User: A glutamine on a helix sits amid the site an antibody Fv covers on a phage tail assembly protein from Alteromonadales.

Target sequence: MTEIIKLTFPVTVDGHEYAELNMRRPKVRDRLMVDKADISESESEIRYFSHLCEVSPDIIEELDWSDFVKLREALQAFLVSRPSV

Starting Fv: VH: EVQLQESGPSLVKPSQTLSLTCSVTGDYSPLLDSSWIRKFPGNKLEYMGYISFFGYKDYHPSLKSRISITRDTSKNQYYLQLNSVTTEDTATYYCASGGHDVWGAGTTVTVSS VL: DIVLTQSPATLSVTPGDSVSLSCRASQSIVEHLHWYQQKSHESPRLLIKYTDELLSGIPSRFSGSGSGTDFTLSINSVETEDFGMYFCQQTFSEPRTFGGGTKLEIK

Here is the predicted structure of the unmutated complex.
Amino acid sequence: MTEIIKLTFPVTVDGHEYAELNMRRPKVRDRLMVDKADISESESEIRYFSHLCEVSPDIIEELDWSDFVKLREALQAFLVSRPSV
Amino acid sequence: EVQLQESGPSLVKPSQTLSLTCSVTGDYSPLLDSSWIRKFPGNKLEYMGYISFFGYKDYHPSLKSRISITRDTSKNQYYLQLNSVTTEDTATYYCASGGHDVWGAGTTVTVSS
Amino acid sequence: DIVLTQSPATLSVTPGDSVSLSCRASQSIVEHLHWYQQKSHESPRLLIKYTDELLSGIPSRFSGSGSGTDFTLSINSVETEDFGMYFCQQTFSEPRTFGGGTKLEIK
């Protein structure tokens, strides 16, 4: 199951435009990536979203802040919701 | 189901530090973010700040010099400190999940001599 | 800071009426406008995110519309449980800000 995040400010990196991102539900394996030491908290968050959205970290780094907030909200919704279907 | 509950003093003297705890219970993910919001007398809401699981912190600029939001993931708790309080800090304080779809019940704090 | 101005400050209606609550932003926030309900002695409850996205479990009589600077929360056929405070919030520009609220009360 994925969540579509429409970007208010599309991002272009290496000639590819992204007007939306698709975030999948996190797995236990995704948490293990966060638990790895030796990178800043901000860098960990960027890599985590890059992994969940299956895009380069460069895409996440180029987001408008208001669109980055959308990514945080999408993740948080997965964590508190109990989908039955 | 994720549940949040605020705890701390209901009365604080001016110039002191207000310290509140948000406890997370029920089914939850260790990746939860948290935010603090307060409601003043007169029904005005103010977003105070945010802490992500990844350690990102974002504070309201008017509070930036005296607010601290921290967490202890081993205790499933989030903490608010507000230094040098005045009577203008009298409010009901809420903690909420990062998506703002789960809120604590709120705790009323009065700042008075 | 982006100022959100809600009107009217108080709206008195009879159950069954349809109502619209206004939120105006001091500058464009595109669609980054959210609506909360707060009933007496309860915590705020998120109803609608990003102008028109109803949260799960929110009755379909609630809807949102608008863009840019003008936003509306509509309640079709108000029910007795709908009375309380309604707040808009923007997340387009930091700091996130709330409107002053509209009190929906029984006539």

How should I read the variants?

Expert: Every structure and outcome here is predicted by a model, with no binding measurements behind it. H: and L: mark the antibody's heavy and light chains, each numbered sequentially; unprefixed residues are the target's. That glutamine is Gln76. Each variant is compared with the baseline, the best design so far.

User: H:Tyr50 rests against Arg72, and H:Phe54 against Ser44, Glu45 and Tyr48. What does H:Y50T + H:F54R do?

Expert: Little change is expected, so the baseline stays. H:Thr50 loses Arg72, and H:Arg54 keeps only Ser44 and Glu45. H:Phe53 picks up Glu45 and Tyr48, perhaps compensating.

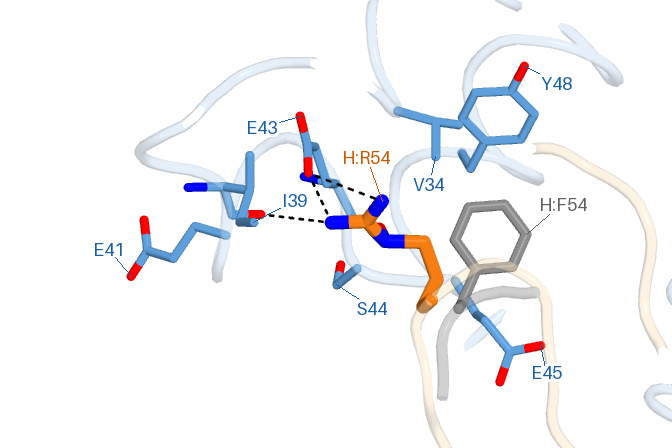
H:F54R near Ser44, Glu45 and Tyr48, with the old side chain gray, the new one orange and target residues blue. Only one of the repeated predictions is pictured each time, with dashes for its possible hydrogen bonds; the discussion ignores those that don't recur across predictions.

User: H:Ser29 touches Leu79, and H:Gly99 grazes Gln76. What about H:S29L + H:G99W?

Expert: The pair is expected to hurt and is dropped. H:Trp99 meets Val69 and hydrogen-bonds to Glu73, but the pose shifts, H:Leu29 finds no steady partner, and H:Leu31 loses its backbone bond to Gln76. The added bulk may displace the loops.

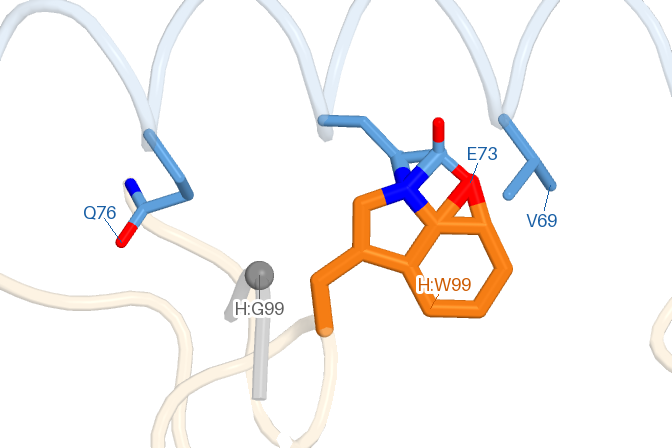
H:G99W beside Val69, Glu73 and Gln76.

User: Next is H:P30G + H:Y50H + H:G55A + H:Y56T. The proline touches Arg31, both tyrosines meet Arg72, H:Tyr56 also reaches Trp65, and the glycine skims Glu41.

Expert: This set is expected to help and becomes the baseline. H:Gly30 gives up Arg31, H:His50 keeps Arg72, H:Ala55 still skims Glu41, and H:Thr56 hydrogen-bonds to Glu45. H:Phe53 gains Tyr48 and H:Phe54 gains Arg31, so CDR-H2 may seat better, though no single substitution can be credited.

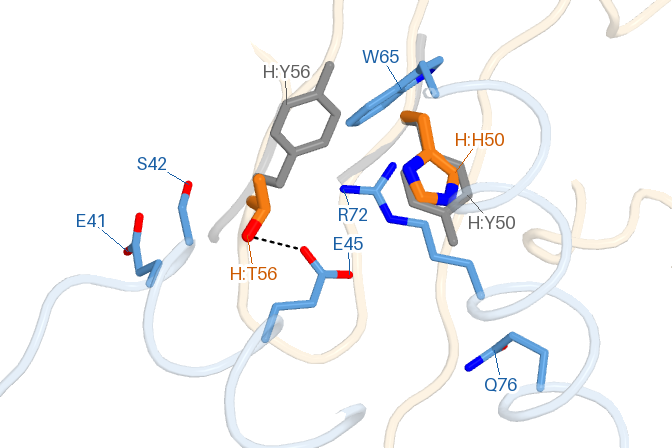
H:Y56T and H:Y50H with Glu45, Trp65 and Arg72.

User: H:Leu31 now brushes Gln76 and Leu79, while L:Tyr50 lies against Lys70 and hydrogen-bonds to Glu73. How does H:L31I + L:Y50S fare?

Expert: It is expected to hurt badly and is discarded. H:Ile31 remains at the margin, but L:Ser50 loses both partners. Serine is probably too short to replace a ring lying along the lysine's chain.

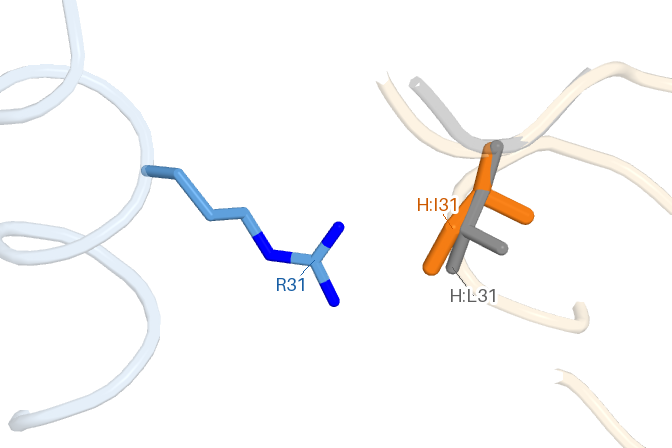
H:L31I next to Arg31.

User: And H:D33Y + H:F54E? The aspartate bonds to Gln76 through backbone and side chain; the phenylalanine touches Arg31, Val34, Ser44, Glu45 and Tyr48.

Expert: Together they are expected to hurt, and neither is kept. H:Tyr33 reaches Glu45 and Arg72, but of its bonds to Gln76 only the backbone one survives. H:Glu54 touches just Glu41 and Ser44, and its negative charge probably suits this acidic patch poorly.

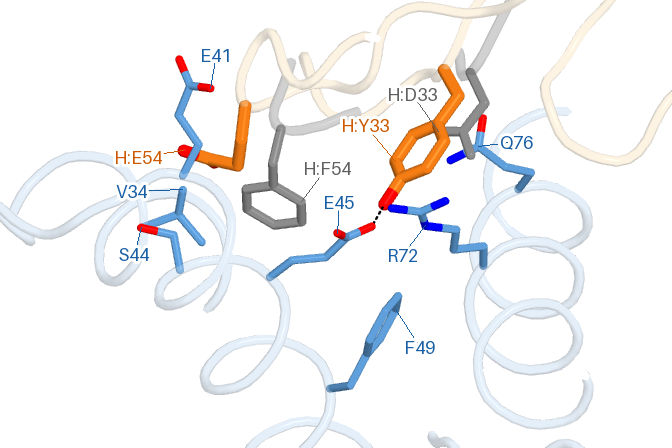
H:F54E and H:D33Y among Glu41, Ser44, Glu45, Arg72 and Gln76.

User: H:Ser52 is loosely near Glu45 and Arg72, and L:Val30 touches Thr8. What comes of H:S52T + L:V30Y?

Expert: The variant is expected to help, and both substitutions carry forward. H:Thr52 takes over Arg72 from H:His50, and L:Tyr30 covers Phe9 as well as Thr8. L:Glu31 regains a hydrogen bond to Thr8, while H:Thr56 loses its bond to Glu45. Broader nonpolar contact plausibly explains the gain.

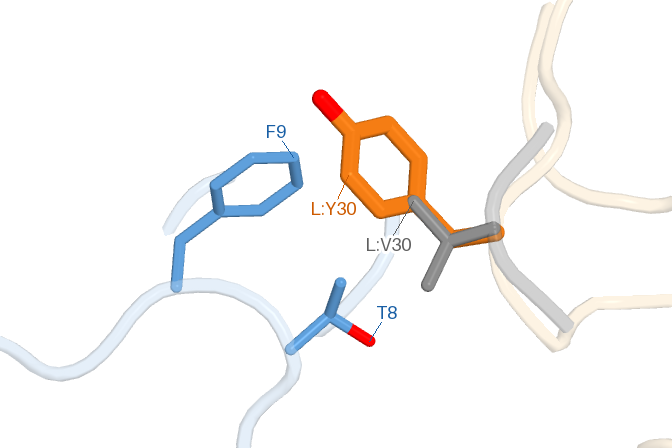
L:V30Y against Thr8 and Phe9.

User: What of H:D33S + H:F54Y, with H:Asp33 holding Gln76 and H:Phe54 against Ser44, Glu45 and Tyr48?

Expert: No real difference is expected, and the baseline stands. H:Ser33 preserves the bonds to Gln76, suggesting that a small polar group suffices without the charge. H:Tyr54 keeps Ser44 and Glu45 but loses Tyr48.

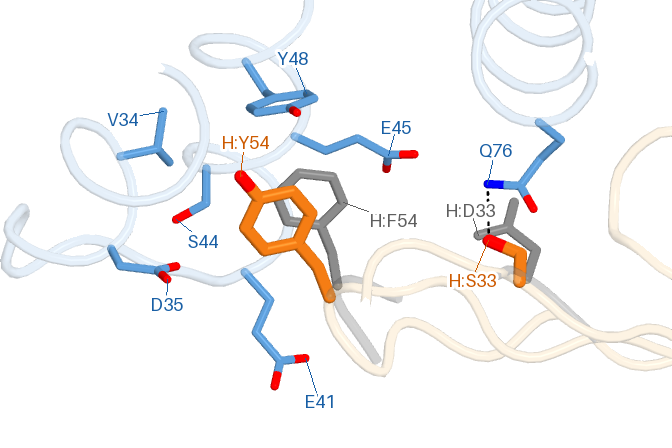
H:F54Y and H:D33S with Ser44, Glu45, Tyr48 and Gln76.

User: H:Leu32 lies against Leu79 and Val80, and H:Ser97 grazes Val80. Does H:L32Y + H:S97R matter?

Expert: It is expected to be neutral and is set aside. Both new side chains touch Val80, while H:Val2 and H:Val102 lose it, apparently just an exchange of contacts.

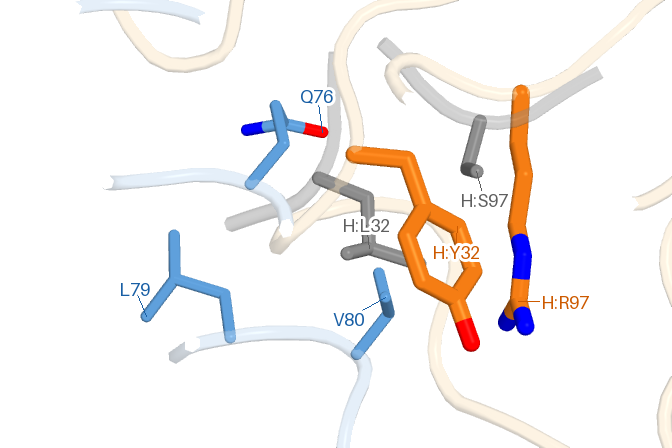
H:L32Y and H:S97R by Gln76, Leu79 and Val80.

User: How about H:Y28F + H:L31I? The tyrosine skims Leu79, and the leucine now touches Arg31.

Expert: The expected effect is negligible, so nothing is adopted. Both replacements make only glancing contacts around Leu79. Since H:L31I is tolerated here, L:Y50S is the likelier cause of the earlier large loss, although the baselines differ.

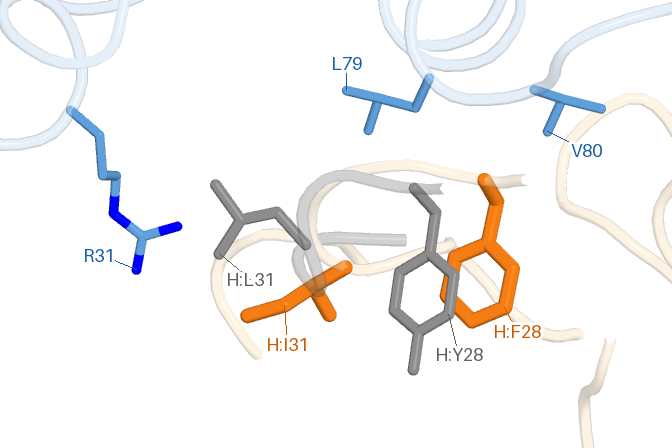
H:L31I and H:Y28F near Arg31, Leu79 and Val80.

User: Consider H:D58N + H:V102Y + L:F92R + L:R96Q. H:Asp58 forms a salt bridge with Arg72, and L:Arg96 with Glu73. H:Val102 touches Val80, and L:Phe92 meets Phe9 and Ser66.

Expert: This is expected to leave things level, with the baseline retained. Both salt bridges disappear, but L:Arg92 pairs with Asp64 while still touching Phe9, and H:Tyr102 keeps Val80. Gains and losses may cancel.

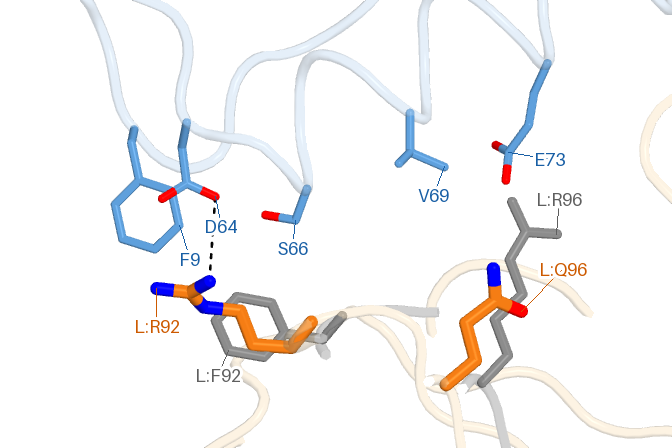
L:F92R and L:R96Q with Phe9, Asp64, Ser66 and Glu73.

User: H:Asp27 has no steady partner at this stage, and H:Asp101 brushes Ala77 and Val80. What does H:D27R + H:D101S bring?

Expert: It is expected to help, giving a new baseline. H:Arg27 has no steady partner either, and H:Ser101 only grazes Val80. H:Ser29 gains a backbone bond to Leu79, while L:Arg96 loses its bridge to Glu73. These contacts do not clearly explain the improvement.

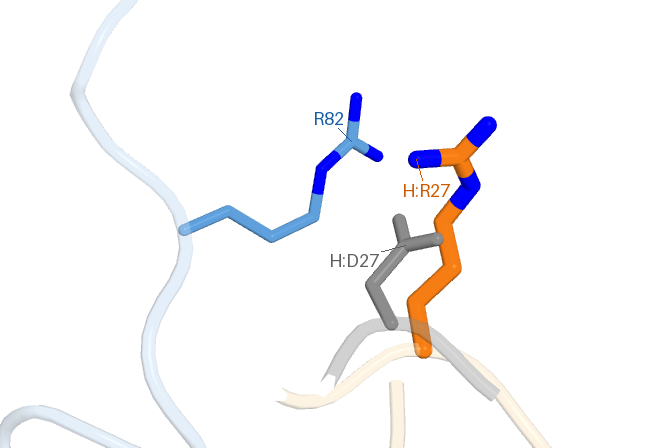
H:D27R near Arg82.

User: And H:L32A + H:T56S? The leucine covers Leu79 and Val80; the threonine skims Glu41, Ser42, Glu45 and Arg72.

Expert: Essentially no change is expected, and the baseline holds. H:Ala32 makes only faint contacts, and H:Ser56 just brushes Glu41. H:Phe53 gains a backbone bond to Arg31, which may offset the lost packing.

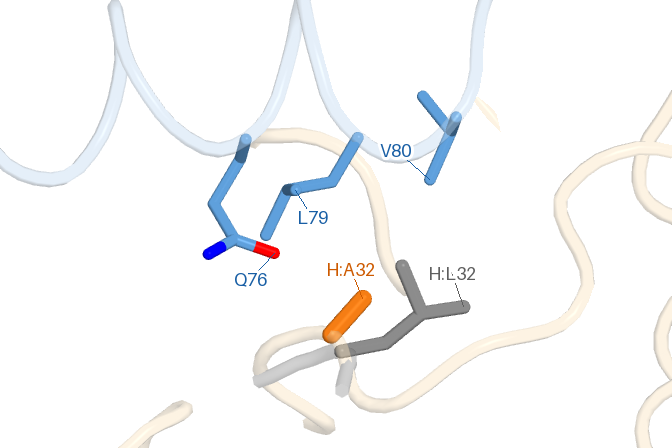
H:L32A beside Gln76, Leu79 and Val80.

User: H:Tyr28 is loosely near Leu79 and Val80, and H:Ser101 near Val80. What happens with H:Y28K + H:S101R?

Expert: These are expected to help, and both join the baseline. H:Lys28 has no steady contact, but H:Arg101 lies along Ala77 and Val80 and forms a salt bridge with Glu73, which loses its hydrogen bond from L:Tyr50. Arginine's long chain and charged tip likely suit this stretch of helix, though its effect is not isolated.

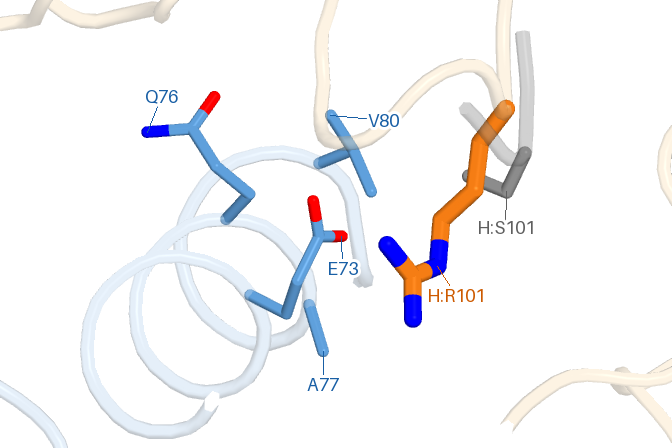
H:S101R with Glu73, Gln76, Ala77 and Val80.

User: Take H:D58Y + L:Y30F + L:E31Q + L:Y50W. H:Asp58 pairs with Arg72, L:Tyr30 covers Thr8 and Phe9, L:Glu31 bonds to Thr8 and pairs with Lys70, and L:Tyr50 touches Lys70 and Glu73.

Expert: The combination is expected to hurt and is not kept. L:Phe30 and L:Trp50 preserve their contacts, and L:Gln31 still bonds to Thr8, but the bridges to Arg72 and Lys70 are gone. Losing both may be the cost, since a variant lacking the Arg72 bridge was tolerated earlier.

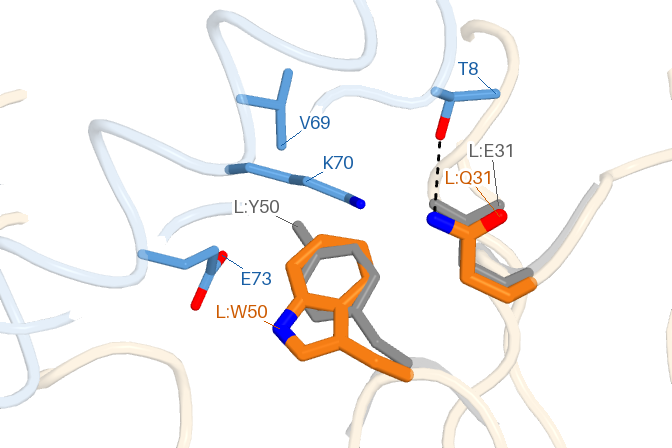
L:Y50W and L:E31Q near Thr8, Lys70 and Glu73.

User: What about H:F54H + H:A55V? The phenylalanine touches Arg31, Ser44, Glu45 and Tyr48, and the alanine grazes Glu41.

Expert: This variant is expected to hurt, so the baseline remains. H:His54 hydrogen-bonds to Ser44 but loses the rest, H:Val55 presses against Glu41, and H:Phe53 loses Leu79 and its bond to Arg31. The smaller, more polar ring may fill the patch poorly, or the valine may crowd the loop.

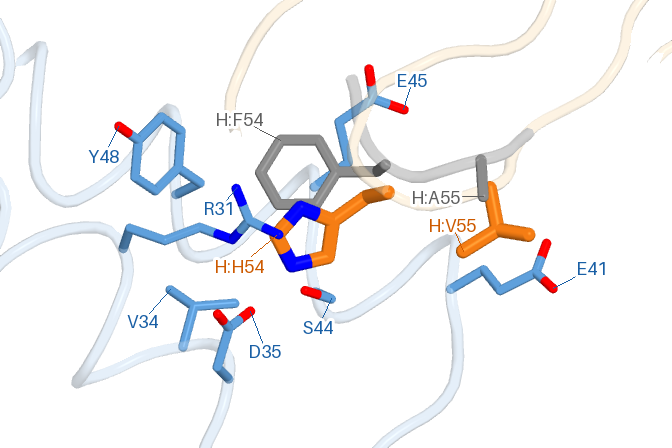
H:F54H and H:A55V among Arg31, Glu41, Ser44, Glu45 and Tyr48.

User: Which design comes out best overall?

Expert: The baseline reached with H:Y28K + H:S101R, whose interface is confidently modelled and which is predicted to be far better than the start. In all it carries H:D27R + H:Y28K + H:P30G + H:Y50H + H:S52T + H:G55A + H:Y56T + H:D101R + L:V30Y.

Final Fv: VH: EVQLQESGPSLVKPSQTLSLTCSVTGRKSGLLDSSWIRKFPGNKLEYMGHITFFATKDYHPSLKSRISITRDTSKNQYYLQLNSVTTEDTATYYCASGGHRVWGAGTTVTVSS VL: DIVLTQSPATLSVTPGDSVSLSCRASQSIYEHLHWYQQKSHESPRLLIKYTDELLSGIPSRFSGSGSGTDFTLSINSVETEDFGMYFCQQTFSEPRTFGGGTKLEIK

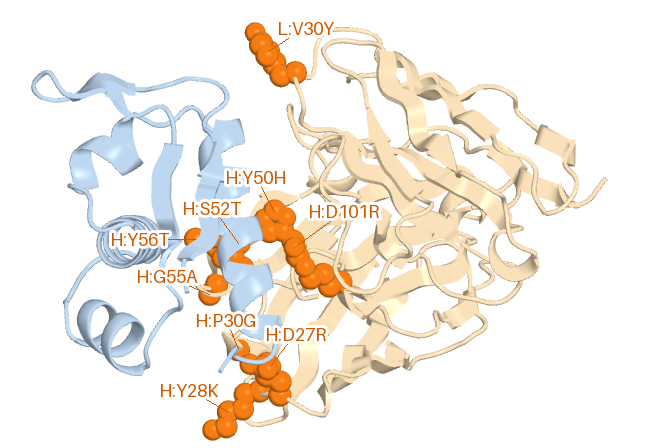
The whole final complex, with the target pale blue, the binder pale orange and side chains that differ from the start as orange spheres.

User: So what does this target want from a binder?

Expert: The predictions favor a small polar residue at H:33 to hydrogen-bond with Gln76, and complementary charges along the same helix: L:Glu31 for Lys70, H:Asp58 for Arg72, and H:Arg101 for Glu73, its chain resting on Ala77 and Val80.

They also favor rings around that core: L:Tyr50 against Lys70 and Glu73, L:Tyr30 over Thr8 and Phe9, and H:Phe53 and H:Phe54 around Arg31 and Tyr48. Tyrosine and arginine, which keep the Glu45 contact, appear tolerable at H:54, and H:32 accepts varied sizes.

They disfavor variants with serine at L:50, glutamate or histidine at H:54, added bulk at H:29 with H:99, or both acidic partners of Lys70 and Arg72 removed. Because every variant combines substitutions, each of these preferences remains an inference.